The target is a bacterial glutaredoxin.

Target sequence: MTVKVYSTKTCPWCVKVKEYLDSLHVAFDEVDVSADREAAMELVKKTKQMGVPVTQIEDRFIVGYDPGSLETCLREAGLL

Starting minibinder sequence: SPRMQVRILLKEMMELIEKLSPSNRRKMKKLFEKMIRKYEKNGGEMSEKILDDFMDDIFSHGNFKLSEKDKELMLAILEREEKILKIVKANQ

In silico complex, binder last:
Amino acid sequence: MTVKVYSTKTCPWCVKVKEYLDSLHVAFDEVDVSADREAAMELVKKTKQMGVPVTQIEDRFIVGYDPGSLETCLREAGLL
Amino acid sequence: SPRMQVRILLKEMMELIEKLSPSNRRKMKKLFEKMIRKYEKNGGEMSEKILDDFMDDIFSHGNFKLSEKDKELMLAILEREEKILKIVKANQ
């Protein structure tokens, strides 16, 4: 299990990340940080910022809508 | 009492917010004051929805850059928020 998207219900850029991953046929779990306090605190610890979207690929965290970094990390993880 | 415990934790959160770097402090004060207005409009009664809206605002609008000190402060603020949530859930 390897890809999580940290999001909130009202996050337009989270939608764009999910659409991008869908276009690549990459499966992912969604985590709503407004409803999961443990996930919210983990995100702060791991990224040193408070914002969504954040995409976790294995142990790497990609902040924001960044298709270049997403593609690179997915290929390095063997998910593309 | 549960209502008094919530008020104490809210005060602790404001005290922690005041210790943030100026930029992060300004952003957090705006969001915290928005939550407090909802809390006051609700007769001084905290709810899960008010707390969830606060968390949504933080993560959707804040874009906080966290120094190590601000990270520790922000985690402490979130720990108080979670304590309030537990009190709210226990009294539903």
């Amino acid at each position: 299990m390897t890809v999580k998207v940290y999001s909130t219900k009202t996050c337009p850029w989270c939608v764009k990340v999910k659409e991008y991953l869908d276009s690549l046929h990459v499966a992912f779990d969604e985590v709503d940080v407004s409803a999961d306090r443990e996930a919210a605190m983990e995100l702060v610890k791991k990224t040193k910022q408070m914002g969504v979207p954040v995409t976790q690929i294995e142990d790497r965290f990609i902040v924001g809508y960044d298709p270049g970094s997403l593609e690179t990390c997915l290929r390095e993880a063997g998910l593309l | 009492s549960p209502r008094m415990q919530v008020r104490i934790l809210l005060k602790e959160m404001m005290e922690l917010i005041e210790k943030l770097s100026p930029s992060n402090r300004r952003k957090m004060k705006k969001l915290f004051e928005k939550m407090i207005r909802k809390y006051e409009k609700n007769g001084g009664e905290m709810s899960e929805k008010i707390l969830d809206d606060f968390m949504d605002d933080i993560f959707s609008h804040g874009n906080f850059k966290l120094s190590e000190k601000d990270k520790e402060l922000m985690l402490a603020i979130l720990e108080r928020e979670e304590k309030i949530l537990k009190i709210v859930k226990a009294n539903q």

Every structure and every change in binding described here is a prediction, not a measurement.

What happens with leucine in place of Phe59, on the binder's third helix?

Result: The candidate underperforms the starting design in silico. Phenylalanine nestles among the target's Val33, Ala40, Leu43, Val44 and Met50. Leucine keeps the backbone hydrogen bond to target Val52 but trades Ala40, Leu43 and Val44 for Thr8 and Ser34, suggesting that it is too small to fill this hydrophobic patch.

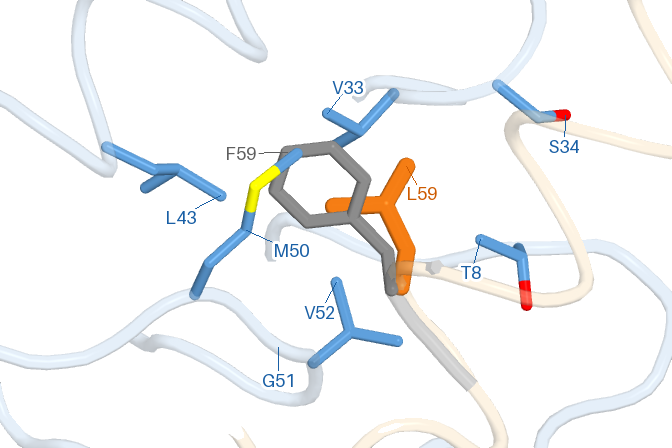
Leucine (orange) in place of Phe59 (gray), with target residues in blue, including Val33, Leu43 and Met50. Dashes in these pictures mark polar contacts in a single prediction; the text counts only contacts that most of the models share.

How does glutamate fare in place of Phe59?

Result: It also underperforms, leaving the starting design as the incumbent. Glutamate hydrogen-bonds to the backbone of target Gly51 but loses Ala40, Leu43, Val44 and the bond to Val52. Binder Met74 also parts from target Met50. A charged group probably suits these nonpolar surroundings poorly.

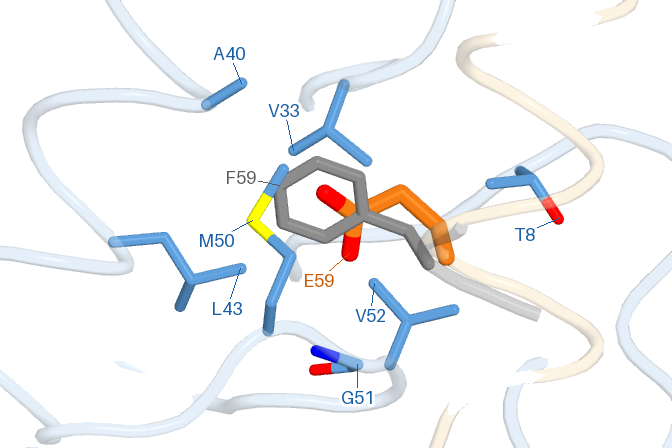
Glutamate in place of Phe59, with target residues including Val33, Met50 and Gly51.

What about tyrosine in place of Glu81, on the binder's fourth helix?

Result: Predicted binding falls far below the incumbent's. Glutamate lies against target Arg37 and forms a salt bridge, which neutral tyrosine cannot do. The ring's position is too uncertain to explain why the drop is so large.

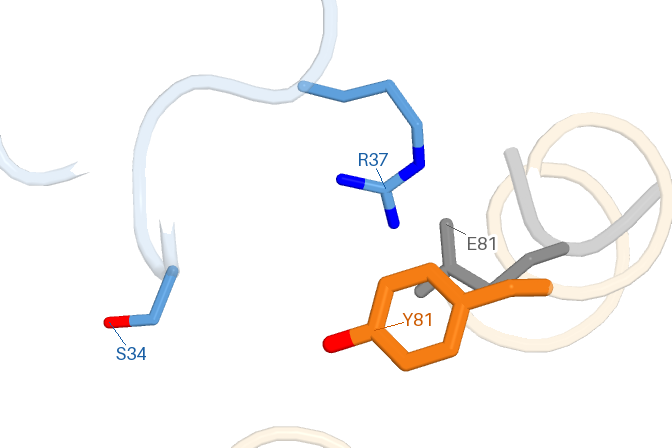
Tyrosine in place of Glu81, with target Ser34 and Arg37.

What comes of glutamate in place of Asp52, on the third helix, with histidine in place of Lys65, in the following loop?

Result: The candidate roughly matches the incumbent and is not kept. Aspartate's salt bridge to target Arg37 gives way to glancing contacts with Lys9, Ser34, Ala35 and Arg37, so that bridge may be dispensable. Binder position 65 only grazes target Lys48 with either side chain.

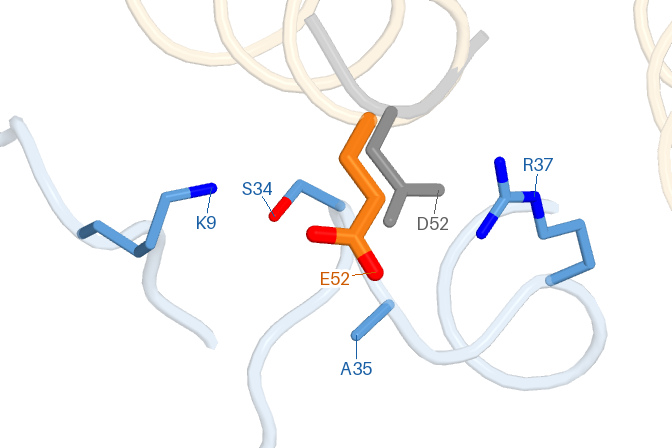
Glutamate in place of Asp52, with target Lys9, Ser34, Ala35 and Arg37.

What does lysine do in place of Glu82, on the fourth helix?

Result: This candidate outperforms in silico and becomes the incumbent. Both side chains rest against target Arg37 and Met41, but lysine adds a salt bridge to Glu38. The gain could come from that pairing or simply from removing a negative charge near the target's glutamate.

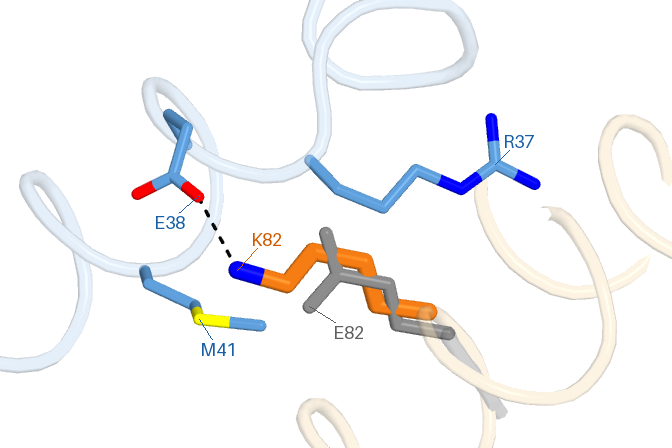
Lysine in place of Glu82, with target Arg37, Glu38 and Met41.

How does the binder respond to valine in place of Leu51 and tyrosine in place of Glu79?

Result: It underperforms the incumbent. On the third helix, leucine and valine alike only brush target Arg37. On the fourth, glutamate leans on target Met41, which tyrosine scarcely reaches. That looser fit may be the cost, though neither substitution is tested alone.

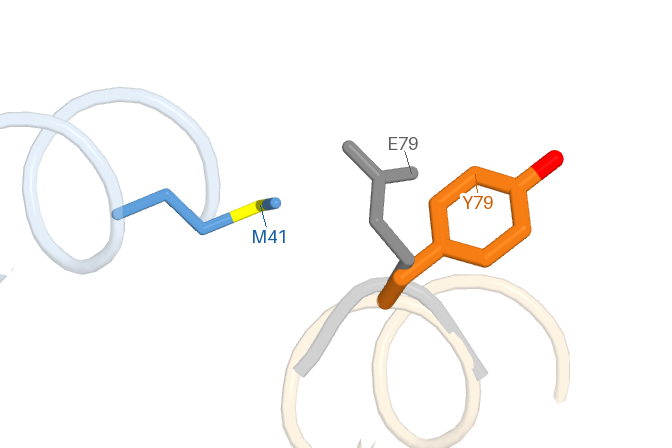
Tyrosine in place of Glu79, with target Met41.

What follows from aspartate in place of both Glu81 and Leu85, a turn apart on the fourth helix?

Result: The pair outperforms in silico and joins Lys82 in the incumbent. Asp81 retains the salt bridge to target Arg37, and Asp85 adds its own where leucine offered only nonpolar contact. Extra negative charge around the arginine plausibly helps, even though the binder's positive Lys89 now sits near it. The credit cannot be divided between the substitutions.

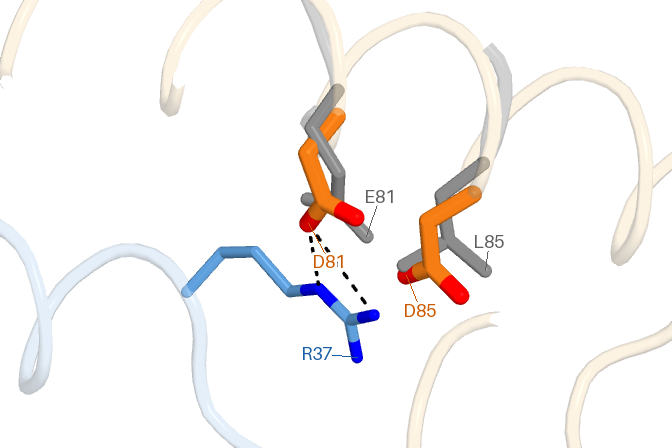
Aspartate in place of Glu81 and Leu85, with target Arg37.

How does leucine do in place of Ile58, on the third helix?

Result: Predicted binding holds about level, and Ile58 stays. Either isomer lies against target Met50, apparently offering it much the same hydrophobic surface.

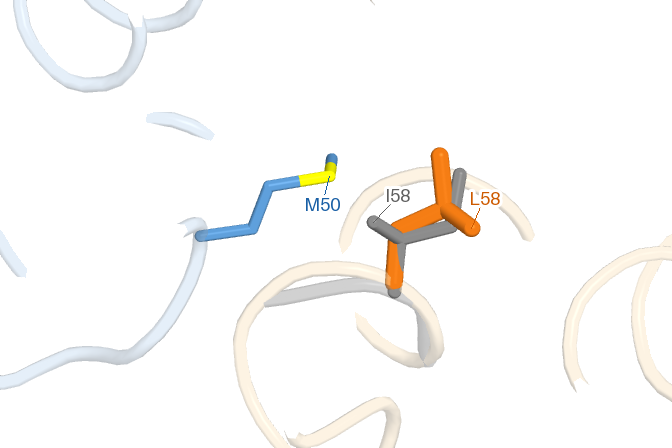
Leucine in place of Ile58, with target Met50.

What happens with threonine in place of Asp56, on the third helix, and glutamine in place of Leu66, in the loop?

Result: Together they underperform. Threonine still touches target Thr8 but lacks aspartate's hydrogen bonds to Thr8 and Thr10. Glutamine holds on to target Lys48 while losing Gln49 and Met50. Either loss could be responsible, and new contacts from binder Lys71 to target Val44 and Lys45 evidently do not compensate.

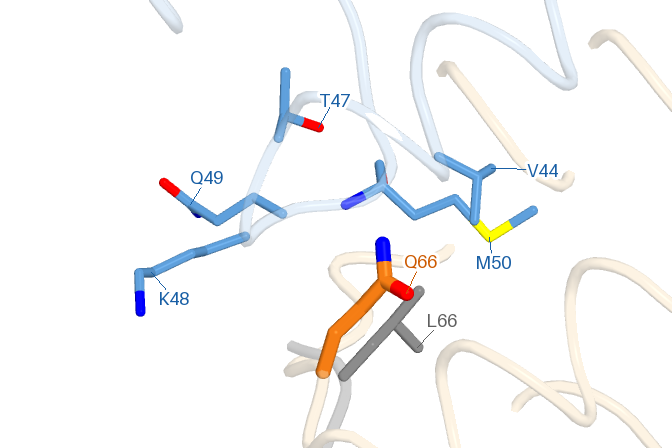
Glutamine in place of Leu66, with target residues including Lys48, Gln49 and Met50.

What about aspartate in place of Ser60, on the third helix, with leucine in place of Met74, on the fourth?

Result: This candidate underperforms in silico. Asp60 hydrogen-bonds to target Thr8 and Thr10, where serine bonded only to Thr8, and Leu74 reaches target Val44 as well as Met50. However, binder Asp56 loses its bonds to those threonines, turning to target Ser34 and approaching the like-charged Asp32. The binder's aspartates may be competing for one site, although the leucine could also contribute.

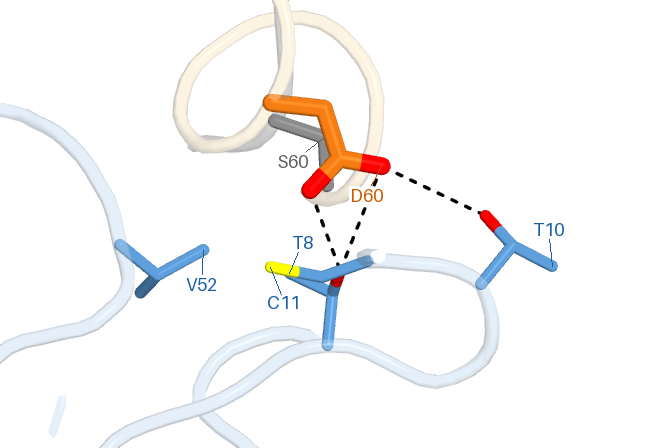
Aspartate in place of Ser60, with target Thr8, Thr10, Cys11 and Val52.

How does leucine fare in place of Lys71, on the fourth helix?

Result: The substitution outperforms in silico and is carried forward. Lysine only skims target Val44 and Lys48, whereas leucine settles against Lys48, probably benefiting from its hydrocarbon stem without the repulsion of a like charge. Binder Asp56 also gains a bond to the backbone of target Thr10, while binder Ile58, Phe59 and Leu66 lose touch with target Met50, Leu43 and Lys48, respectively.

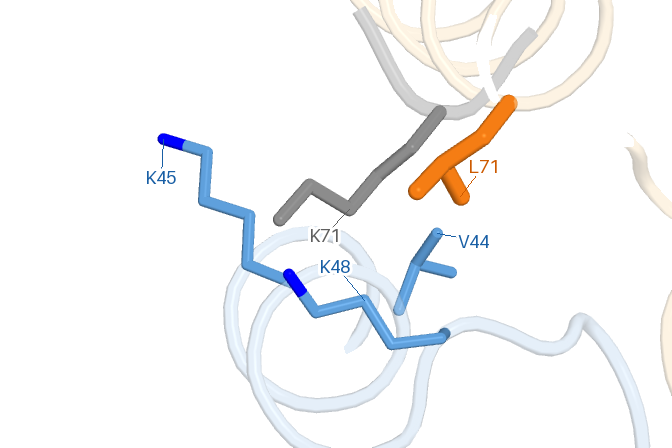
Leucine in place of Lys71, with target Val44, Lys45 and Lys48.

What does glutamine do in place of the binder's Lys82?

Result: It performs much like the incumbent, which keeps its lysine. Glutamine stays against target Arg37 but gives up Met41 and the salt bridge to Glu38. The earlier gain here therefore seems to owe more to removing glutamate than to forming the bridge.

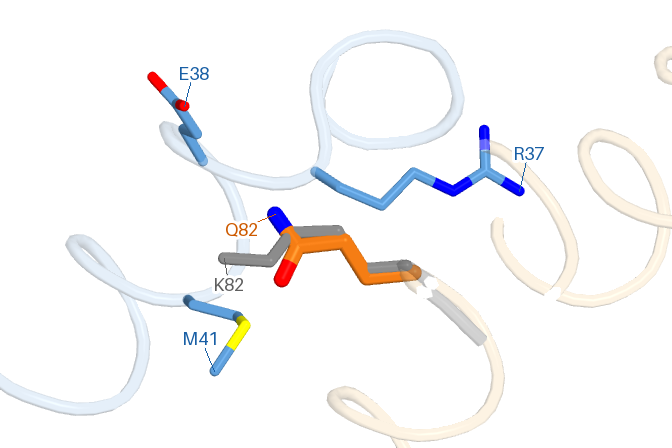
Glutamine in place of Lys82, with target Arg37, Glu38 and Met41.

What comes of isoleucine in place of Leu66, in the binder's loop?

Result: The prediction hardly moves, and Leu66 remains. Both side chains cover target Gln49 and Met50, so the exact branching appears to matter little.

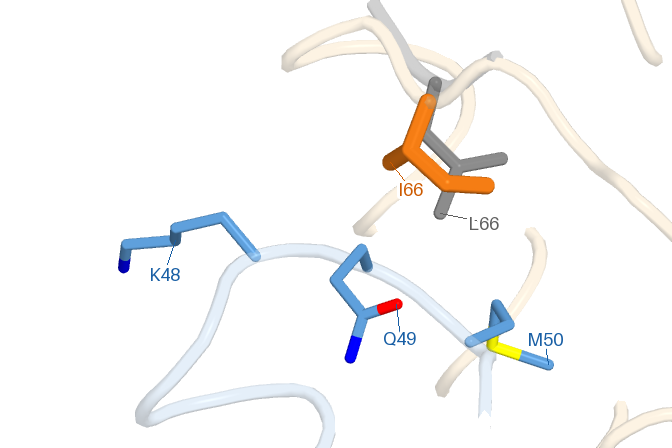
Isoleucine in place of Leu66, with target Lys48, Gln49 and Met50.

How does the binder respond to asparagine in place of Asp56 and tyrosine in place of Leu78, on its third and fourth helices?

Result: It underperforms by a wide margin. Asparagine bonds to target Thr8 but lets go of Thr10, while tyrosine adds target Val44 to leucine's contacts with Met41 and Met50. Binder Phe59 loses its backbone bond to target Val52, and binder Met55 leaves target Arg37. Either substitution, or both, may disturb how the third helix sits.

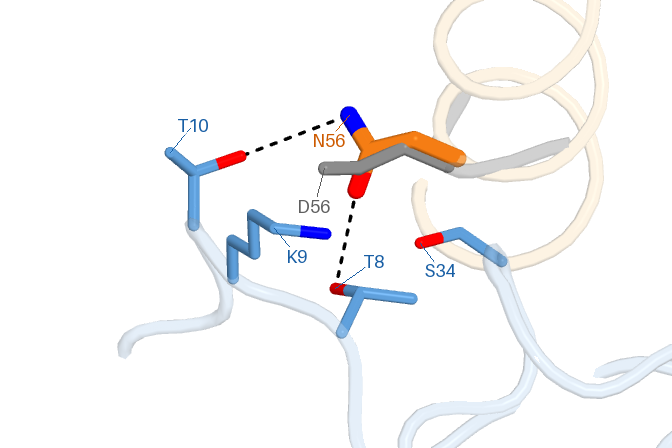
Asparagine in place of Asp56, with target Thr8, Lys9, Thr10 and Ser34.

And what about tryptophan in place of Asp56 with valine in place of Leu78?

Result: Again the candidate falls far short in silico. Tryptophan rests on target Thr8 without aspartate's hydrogen bonds, and the shorter valine reaches target Met41 but not Met50. Binder Phe59 and Met55 once more come away from target Val52 and Arg37. The loss of Asp56 is a common thread, but position 78 changes in both candidates too.

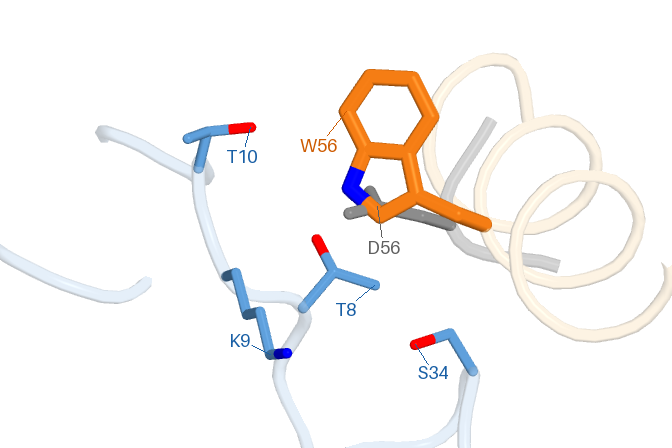
Tryptophan in place of Asp56, with target Thr8, Lys9, Thr10 and Ser34.

What happens with arginine in place of Lys83, on the fourth helix?

Result: Candidate and incumbent come out about even, so lysine stays. The charge is conserved, and neither side chain makes lasting contact with the target.

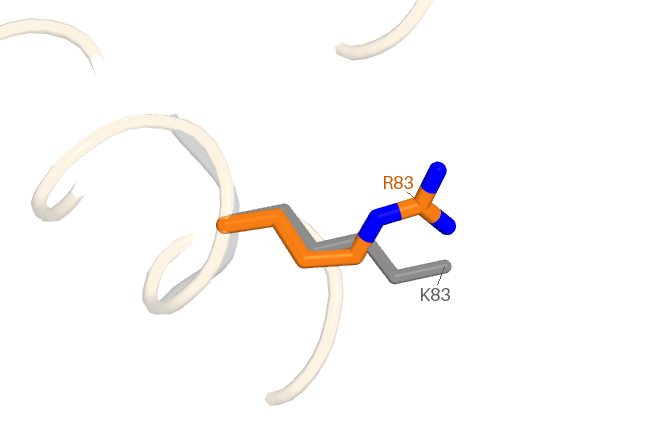
Arginine in place of Lys83, with no target residue near enough to show.

How does leucine do in place of the binder's Asp81?

Result: Computed binding is about the same, and Asp81 is retained. Leucine exchanges the salt bridge for nonpolar contact with target Arg37. Elsewhere, binder Lys82 draws against target Glu38, while binder Met55 and Asp56 shed some contacts. With Asp85 available to pair with the arginine, a charge at 81 may be unnecessary.

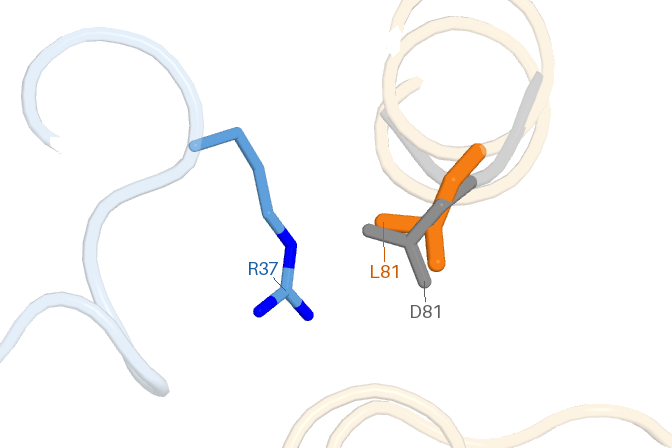
Leucine in place of Asp81, with target Arg37.

What does valine do in place of the binder's Ser60?

Result: It roughly ties with the incumbent and is not adopted. Serine's hydrogen bond to target Thr8 gives way to contact with Cys11, and binder Asp56 loses its bond to the backbone of target Thr10. These bonds may be minor, or the new contact may offset them.

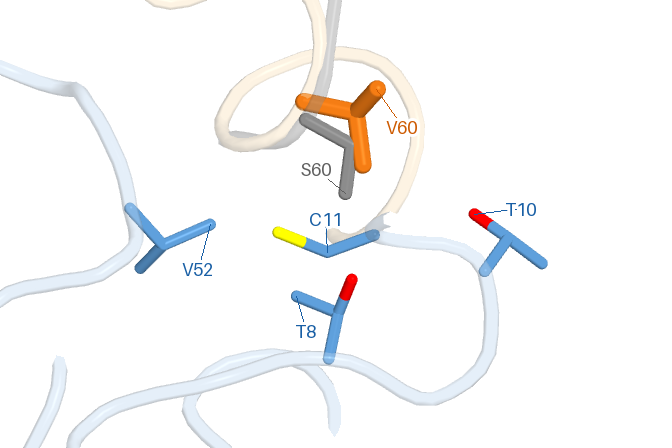
Valine in place of Ser60, with target Thr8, Thr10, Cys11 and Val52.

What follows from serine in place of the binder's Phe59?

Result: The substitution underperforms in silico. The backbone bond to target Val52 survives, but the ring's contacts with Val33, Ala40, Val44, Met50 and Val52 vanish. As with leucine, that bond seems insufficient without a side chain large enough to fill the patch.

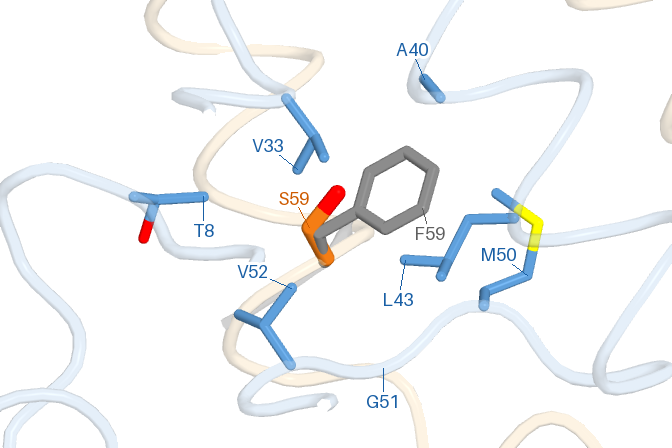
Serine in place of Phe59, with target residues including Val33, Ala40, Met50 and Val52.

Which design comes out best overall?

The final incumbent carries leucine in place of Lys71, aspartate in place of Glu81, lysine in place of Glu82 and aspartate in place of Leu85. It far outperforms the starting design in silico, and its interface is predicted with confidence.

Final sequence: SPRMQVRILLKEMMELIEKLSPSNRRKMKKLFEKMIRKYEKNGGEMSEKILDDFMDDIFSHGNFKLSEKDLELMLAILERDKKIDKIVKANQ

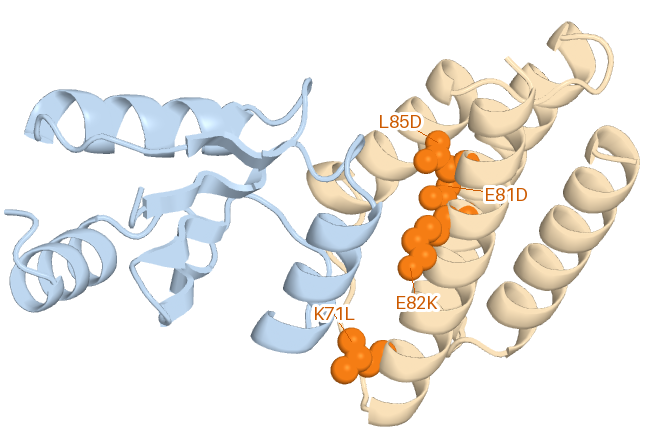
The whole final complex, with the target pale blue, the binder pale orange and the side chains that differ from the start as orange spheres.

What does this target want from a binder?

The predictions favor a large hydrophobic side chain at binder position 59, against target Val33, Ala40, Val44, Met50 and Val52. Phenylalanine beats every smaller or polar alternative tried. Around it, the binder's nonpolar Phe64, Leu66, Met74 and Leu78 gather on target Met50, and Leu75 covers target Val44 and Lys45. Isoleucine serves about as well at 66, and leucine is preferred to lysine at 71, beside target Lys48.

Among polar contacts, they favor acidic side chains near target Arg37, supplied by binder Asp81 and Asp85, though 81 accepts leucine once Asp85 is present. Position 82, near target Glu38, does well with lysine or glutamine. Binder Asp56 appears worth keeping for its hydrogen bonds to target Thr8 and Thr10, although it is never changed alone.

The predictions argue against glutamate at 82 and tyrosine at 81. With less certainty, because the substitutions come in pairs, they also discourage aspartate at 60, glutamine at 66, tyrosine at 79 and a larger or smaller side chain at 78.